# Substitutions in a minibinder against a clostridial PTS IIB subunit

The target was the lactose/cellobiose-specific IIB subunit of a PTS system from Clostridia.

Target sequence: MKIVVACTGGMSTDILVDRMKKEAESRNIACDIQAIHRNKIEEVLSSNNIDLLLLSPQLMGEFERIKAFAPGETKVEMLDMVKFGACDGHATLNFAIDLINE

Starting minibinder: SRAVRAAEKLLEALEKAIRQEDSELARESIRTSRRILKIVRRPRMSKKDRERLDRNLEFLIRGLARILRESKVDSKTKREIRKYLRRLMDATQ

This is the structural model for those sequences.
Amino acid sequence: MKIVVACTGGMSTDILVDRMKKEAESRNIACDIQAIHRNKIEEVLSSNNIDLLLLSPQLMGEFERIKAFAPGETKVEMLDMVKFGACDGHATLNFAIDLINE
Amino acid sequence: SRAVRAAEKLLEALEKAIRQEDSELARESIRTSRRILKIVRRPRMSKKDRERLDRNLEFLIRGLARILRESKVDSKTKREIRKYLRRLMDATQ
Repeated sequence: MKIVVACTGGMSTDILVDRMKKEAESRNIACDIQAIHRNKIEEVLSSNNIDLLLLSPQLMGEFERIKAFAPGETKVEMLDMVKFGACDGHATLNFAIDLINE
Repeated sequence: SRAVRAAEKLLEALEKAIRQEDSELARESIRTSRRILKIVRRPRMSKKDRERLDRNLEFLIRGLARILRESKVDSKTKREIRKYLRRLMDATQ
């Protein structure tokens, strides 16, 4: 499964993604997880075949536009402030897996 | 200076809201917010000061998020903390 986390900048997204990767590795879950900046969202959605795009809370105002742009097979969802702010890799990975398996 | 005054009002209101949570997370968050205020009040922000500011903002955001996740404060207090957490996140991006 391929998961992308998009942000507007800052260190929190890199920390979150690193913790998600470590959680997946410890559970032997095969997944590709990467962080991108918001200005790469359309490129990634157009040229990469991804299962899930997670948006940092700061991107709420662009959620509907990005969701409408995404290919039909790609799920787009917002990360809430608590998971993102706490850099909760366990809860965020579980959230992502649940969304992909829906 | 208008930005500094706005930051002071935001962080003062935050301290009032989280003081109702009698926990180590709340006390640490208050100390962190005061360190932030000392940095933003400097007449000139060096590159080192900006790095310290960013680190303290990340610590504050993380602490508030943990309070929301782990604390048993009343719903009014949680709404206040969520409001300030959102504003802080917007300021760091």

All structures and effects here were computed rather than measured, with each comparison resting on how a structure prediction model scored the interface.

## E58→I + R69→P + M89→I

With E58→I + R69→P + M89→I, predicted binding was weaker than for the starting design, which remained the running best. On binder helix 3, E58 had hydrogen-bonded to target S12, while R69 lay against target V82 and formed a salt bridge with D88. On helix 4, M89 had covered target P57 and M81. The variant could not be placed reliably. Losing the polar contacts or putting proline into a helix could each have contributed.

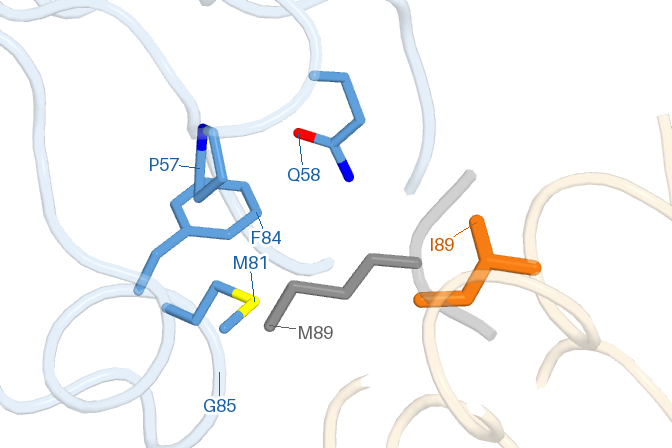
Overlay of M89→I near target P57, Q58, M81 and F84, with the old side chain gray, the new one orange and target residues blue. The close-ups each come from a single predicted structure, whose polar contacts are dashed; the description keeps to bonds found in a majority of the models.

## R62→V + Q93→S

The pair R62→V + Q93→S gave a large predicted gain and became the running best. Binder position 62, on helix 3, only grazed the target before and after. At the binder's C-terminus, Q93 had rested against target T8 and Q58, whereas serine hydrogen-bonded to the backbone of target Q58, M60 and G61. A hydroxyl on a short side chain plausibly suited this stretch of main chain, though the two substitutions were not tested separately.

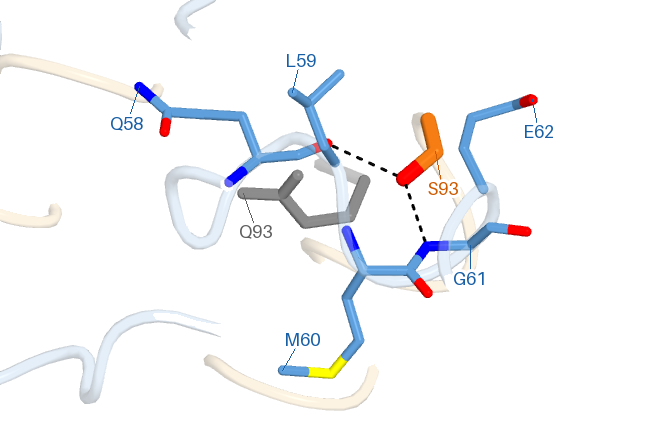
Overlay of Q93→S beside target Q58, L59, M60 and G61.

## D54→H + I61→K + V62→Y

The variant D54→H + I61→K + V62→Y scored far below the running best and was dropped. All three sites were on helix 3: I61 had sat against target Q58 and F84, D54 had brushed target T8, and V62 had skimmed target S12 and G85. No dependable complex emerged. Burying a lysine charge beside a phenylalanine ring is a likely cost, but the other changes may have mattered too.

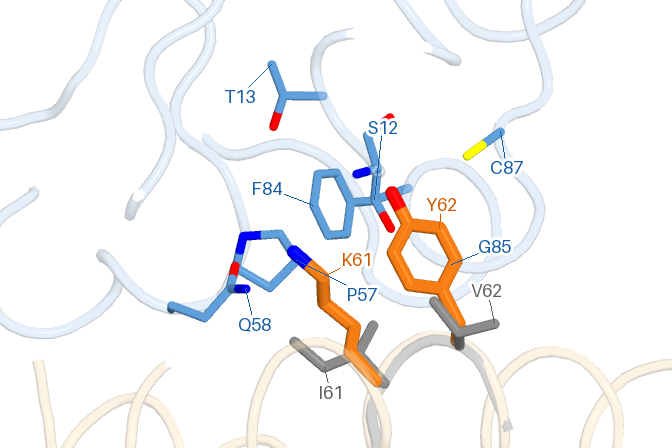
Overlay of I61→K + V62→Y near target S12, Q58, F84 and G85.

## V62→R + R86→V + S93→A

Predicted binding was greatly reduced by V62→R + R86→V + S93→A, and none was kept. The binder's R62 leaned on target G85, and V86 on helix 4 met target M60 and M81 as arginine had. Binder A93 touched target L59 and G61, but serine's hydrogen bonds were gone. The missing hydroxyl is the most visible explanation, although valine, a poor helix former, could also have hurt.

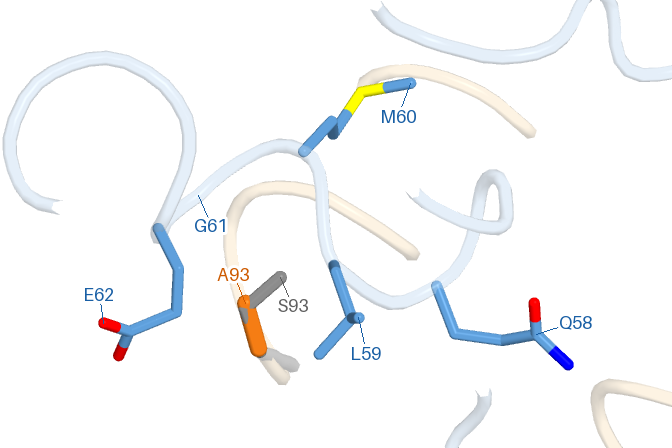
Close-up of S93→A with target Q58, L59, M60 and G61.

## R42→K + V62→R

After R42→K + V62→R, predicted binding was essentially unchanged, so the running best stood. Binder position 42, in a loop, made no persistent target contact with either residue. The binder's R62 hydrogen-bonded to target S12 and lay against G85. Binder I61 and L64 also picked up target M81, and binder A65 reached target A86. These additional contacts did not translate into a better score.

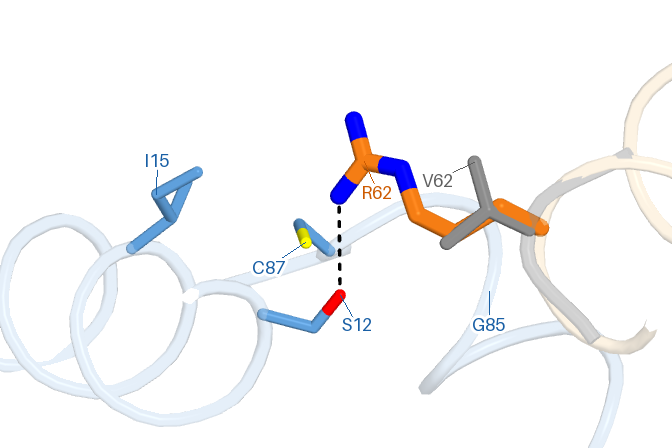
Close-up of V62→R with target S12, I15, G85 and C87.

## E58→D + D90→I

Combining E58→D + D90→I produced a large predicted loss, and the variant was set aside. Binder E58 had nestled against target G10 and S12, hydrogen-bonding to the backbone of M11 and S12 and to the S12 side chain. Backbone amides at the start of a helix, as here, generally welcome a carboxylate. Binder D90, on helix 4, had only brushed target M60 and G61. Without a trustworthy pose, this variant alone could not show which substitution was responsible.

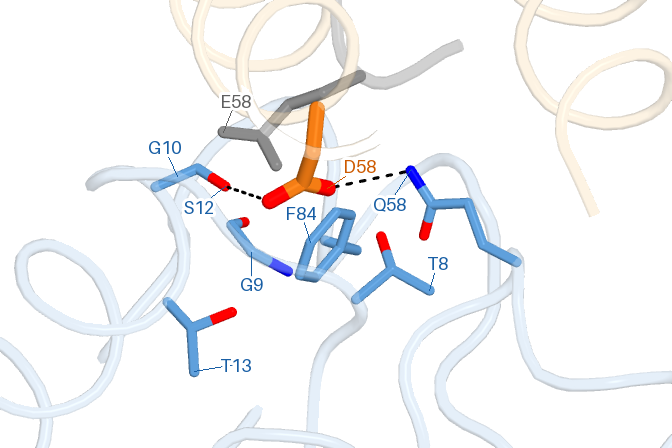
Close-up of E58→D with target G9, G10, S12 and Q58.

## R42→K + E58→D

With R42→K + E58→D, predicted binding improved, and both entered the running best. Binder K42 still had no steady partner. The shorter D58 retained target G10 and the hydrogen bonds to the S12 backbone and side chain, and added one to target Q58. Binder S93 also gained contact with target L59. Aspartate seems the likelier source of the gain, which in turn casts suspicion on D90→I in the preceding variant.

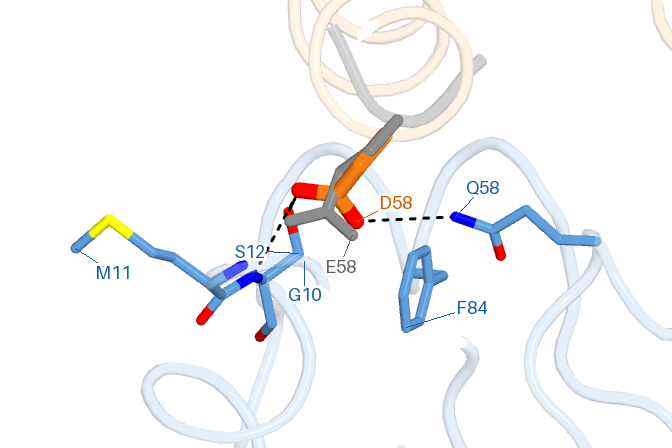
Close-up of E58→D with target G10, M11, S12 and Q58.

## L85→E + M89→I + D90→Y

The helix 4 variant L85→E + M89→I + D90→Y was inferior by the score and was not retained. Binder E85 still met target M81, but put a charge where leucine had offered a nonpolar surface. Binder I89 traded target P57 for M81, and Y90 settled against target M60 and G61. Elsewhere, binder A65 lost target V82, and binder S93 lost both target L59 and its hydrogen bond to the M60 backbone. The new packing may have unsettled the C-terminus.

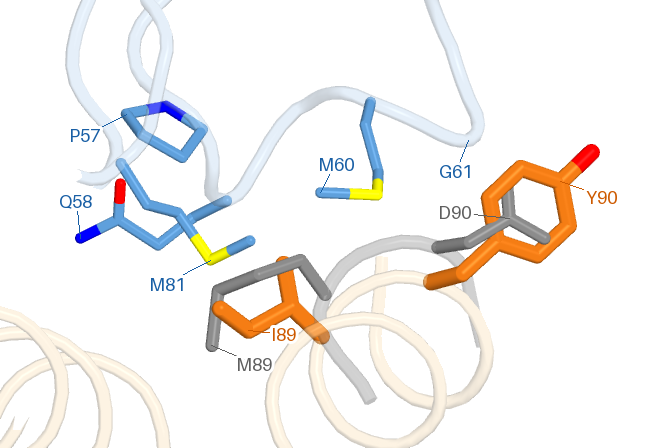
Close-up of M89→I + D90→Y with target P57, M60, G61 and M81.

## D58→P + I61→V + L85→I

Predicted binding was much weaker with D58→P + I61→V + L85→I, leaving the running best in place. The model found no convincing arrangement for the complex. Proline could not reproduce the hydrogen bonds from binder D58 to target S12 and Q58, and may have distorted helix 3. The milder changes altered binder I61, which had contacted target Q58 and F84, and binder L85, which had contacted target M81.

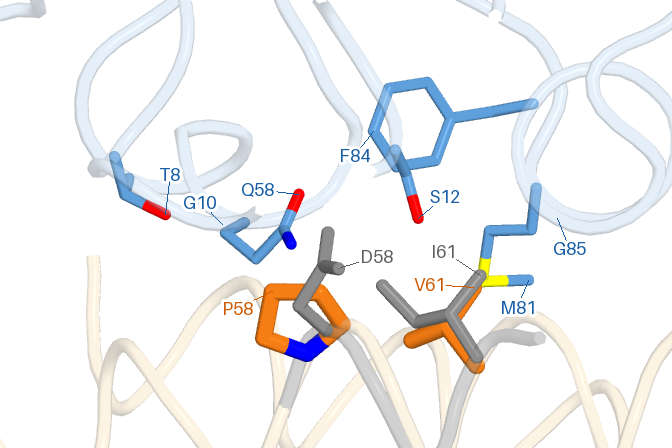
Overlay of D58→P + I61→V near target G10, S12, Q58 and F84.

## R69→F + M89→D

The pair R69→F + M89→D scored far below the running best and was discarded. Binder R69 had been making only glancing contact with target A86, whereas M89 had fitted against target P57, Q58 and M60. The variant's placement was uncertain, but a short, charged aspartate would be expected to fill that largely nonpolar site poorly. A contribution from the phenylalanine could not be excluded.

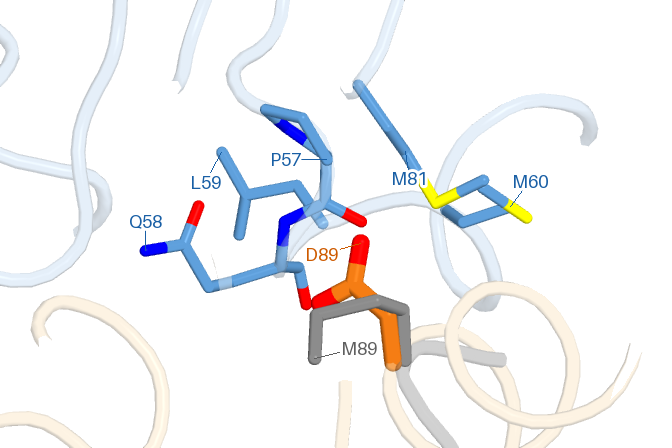
Overlay of M89→D near target P57, Q58, M60 and M81.

## V62→R + G63→L + D74→S

Together, V62→R + G63→L + D74→S made predicted binding stronger, and all three were carried forward. Where valine had hardly reached the target, R62 hydrogen-bonded to target S12 and rested on G85. Binder D58 gained packing against target S12 but lost its hydrogen bond to Q58. Neither binder position 63, on helix 3, nor 74, in a loop, had steady target contacts before or after. Since V62→R had made the same contacts earlier without a gain, those contacts alone did not explain the result.

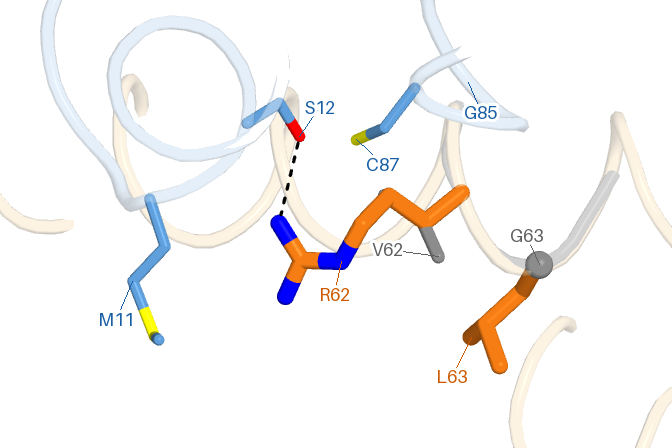
Close-up of V62→R + G63→L with target M11, S12, G85 and C87.

## D54→K + R62→L + D90→N

A large predicted loss followed D54→K + R62→L + D90→N, and the running best was unaltered. Binder D54 had lain against target T8, and D90 at the edge of target M60 and G61. Leucine could not replace the hydrogen bond from binder R62 to target S12. Losing that bond or the two acidic groups might have mattered, but there was no reliable structure to distinguish these possibilities.

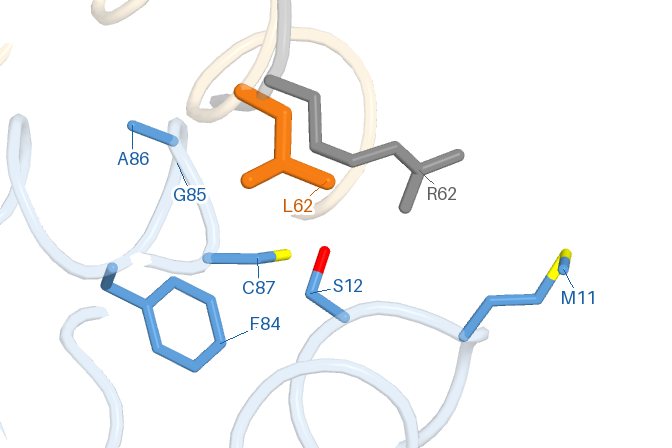
Overlay of R62→L near target M11, S12, F84 and G85.

## R62→Y + R86→Y

The double substitution R62→Y + R86→Y was far inferior by the score and went no further. Binder Y62 lacked the hydrogen bond to target S12 and only skimmed G85, while Y86 kept target M60 and M81. Binder D58 lost its bond to the target M11 backbone and its packing on S12, though it regained target Q58. A new salt bridge from binder R82 to target D80 did not rescue the variant. A looser fit around target S12 is one reasonable reading.

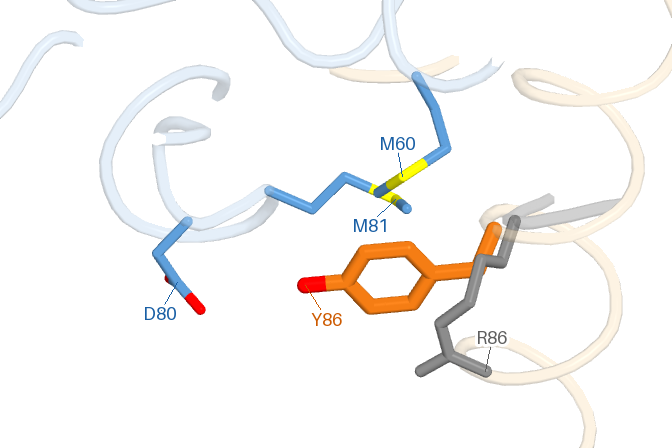
Close-up of R86→Y with target M60, D80 and M81.

## D58→N + S93→Y

With D58→N + S93→Y, predicted binding was sharply reduced, and neither was adopted. The binder could not be positioned with confidence. Asparagine preserved the size of D58 but removed the charge facing the backbone of target M11 and S12. Tyrosine put a bulky ring where serine had bonded to the backbone of target Q58, M60 and G61. Either could have disrupted a polar anchor.

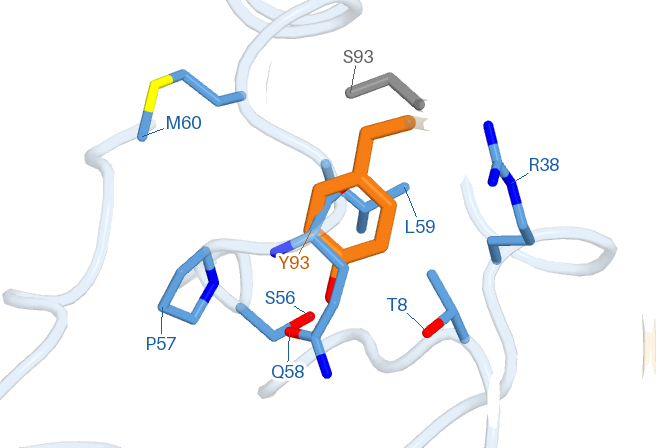
Overlay of S93→Y near target T8, R38, Q58 and M60.

## D58→M + S93→T

The variant D58→M + S93→T scored far below the running best and was rejected. It too lacked a credible pose. Methionine offered no replacement for the carboxylate's hydrogen bonds to target M11 and S12. Threonine kept a hydroxyl at binder position 93, and its extra methyl may have crowded the target backbone, but the methionine alone might account for the loss.

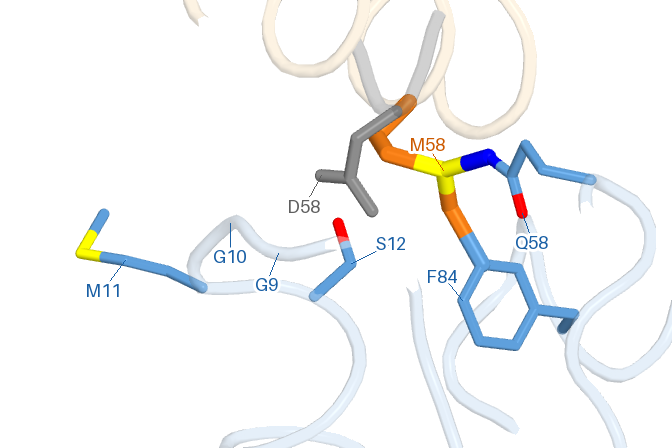
Close-up of D58→M with target G10, M11, S12 and Q58.

## S23→T + A65→P + R86→V

Predicted binding was weaker for S23→T + A65→P + R86→V, so the running best held. Binder loop position 23 stayed out of steady contact, and V86 preserved the contacts with target M60 and M81. Binder P65 kept target V82 and G85 and added A86. Ahead of it, binder I61, R62 and L64 gained packing on target F84, S12 and M81, respectively; beyond it, binder L68 and R69 lost target V82. That pattern suggests proline shifted helix 3, although R86→V had also appeared in an earlier loss.

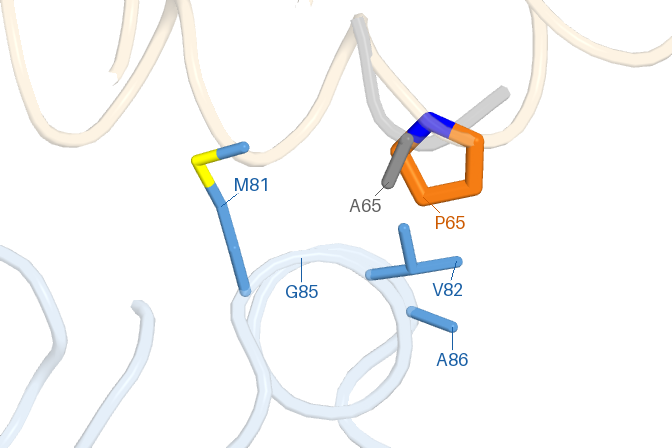
Close-up of A65→P with target M81, V82, G85 and A86.

## M89→F + D90→E

The pair M89→F + D90→E was superior by the score and became the running best. Binder F89 kept target P57 and Q58 and exchanged M60 for M81, while the longer E90 lay against target M60, which aspartate had only grazed. Binder I61 moved from target Q58 to M81 and F84, and binder D58 recovered its hydrogen bond to target Q58. The ring may have filled the nonpolar patch better while glutamate covered its edge, but their effects were not separated.

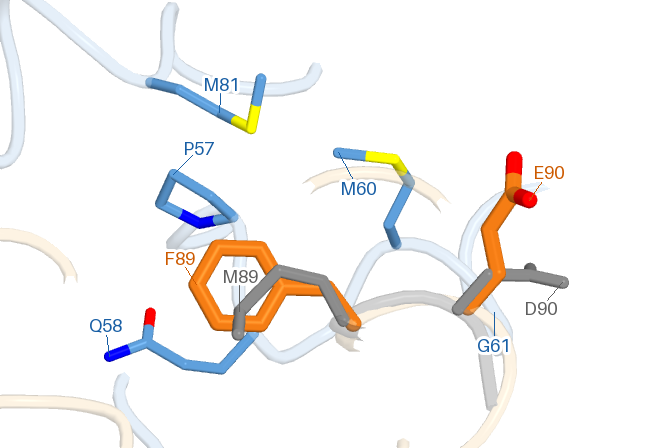
Close-up of M89→F + D90→E with target P57, Q58, M60 and M81.

## The resulting design

The overall best scored far above the start and had a confidently predicted interface. It carried R42→K + E58→D + G63→L + D74→S + M89→F + D90→E + Q93→S, with position 62 back at arginine.

Final sequence: SRAVRAAEKLLEALEKAIRQEDSELARESIRTSRRILKIVRKPRMSKKDRERLDRNLDFLIRLLARILRESKVSSKTKREIRKYLRRLFEATS

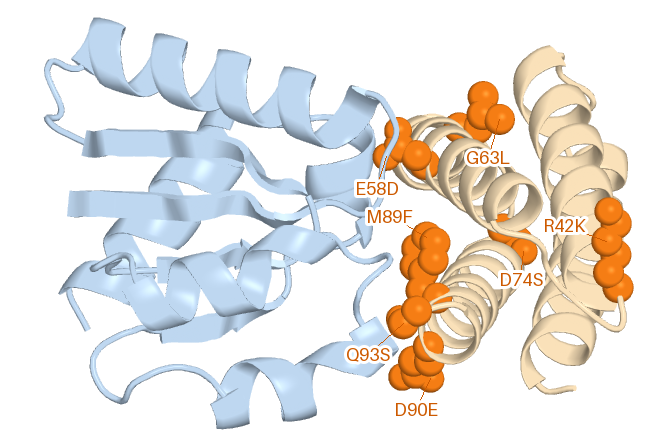
The whole final complex, with the target pale blue, the binder pale orange and side chains that differ from the start as orange spheres.

## What this target wants from a binder

The predictions favored two polar anchors. One was a carboxylate at binder position 58, preferably aspartate, facing target G10, M11 and S12, with binder R62 also bonding to S12. The other was a small hydroxyl side chain, serine, at binder position 93, against the backbone of target Q58, M60 and G61.

Alongside these, the predictions favored nonpolar packing from helices 3 and 4: binder I61, L85 and F89 over the patch formed by target P57, M81 and F84, and binder A65 and L68 against target V82. Long side chains, binder R86 and E90, covered target M60, and every variant that gave up the acid at position 90 scored lower.

Disfavored variants put proline in helix 3, charges at binder positions 61, 85 or 89, tyrosine or leucine at 62, or valine or tyrosine at 86, or else gave up the carboxylate at 58 or the serine at 93. Because substitutions always came in combinations, each of these preferences remains an inference.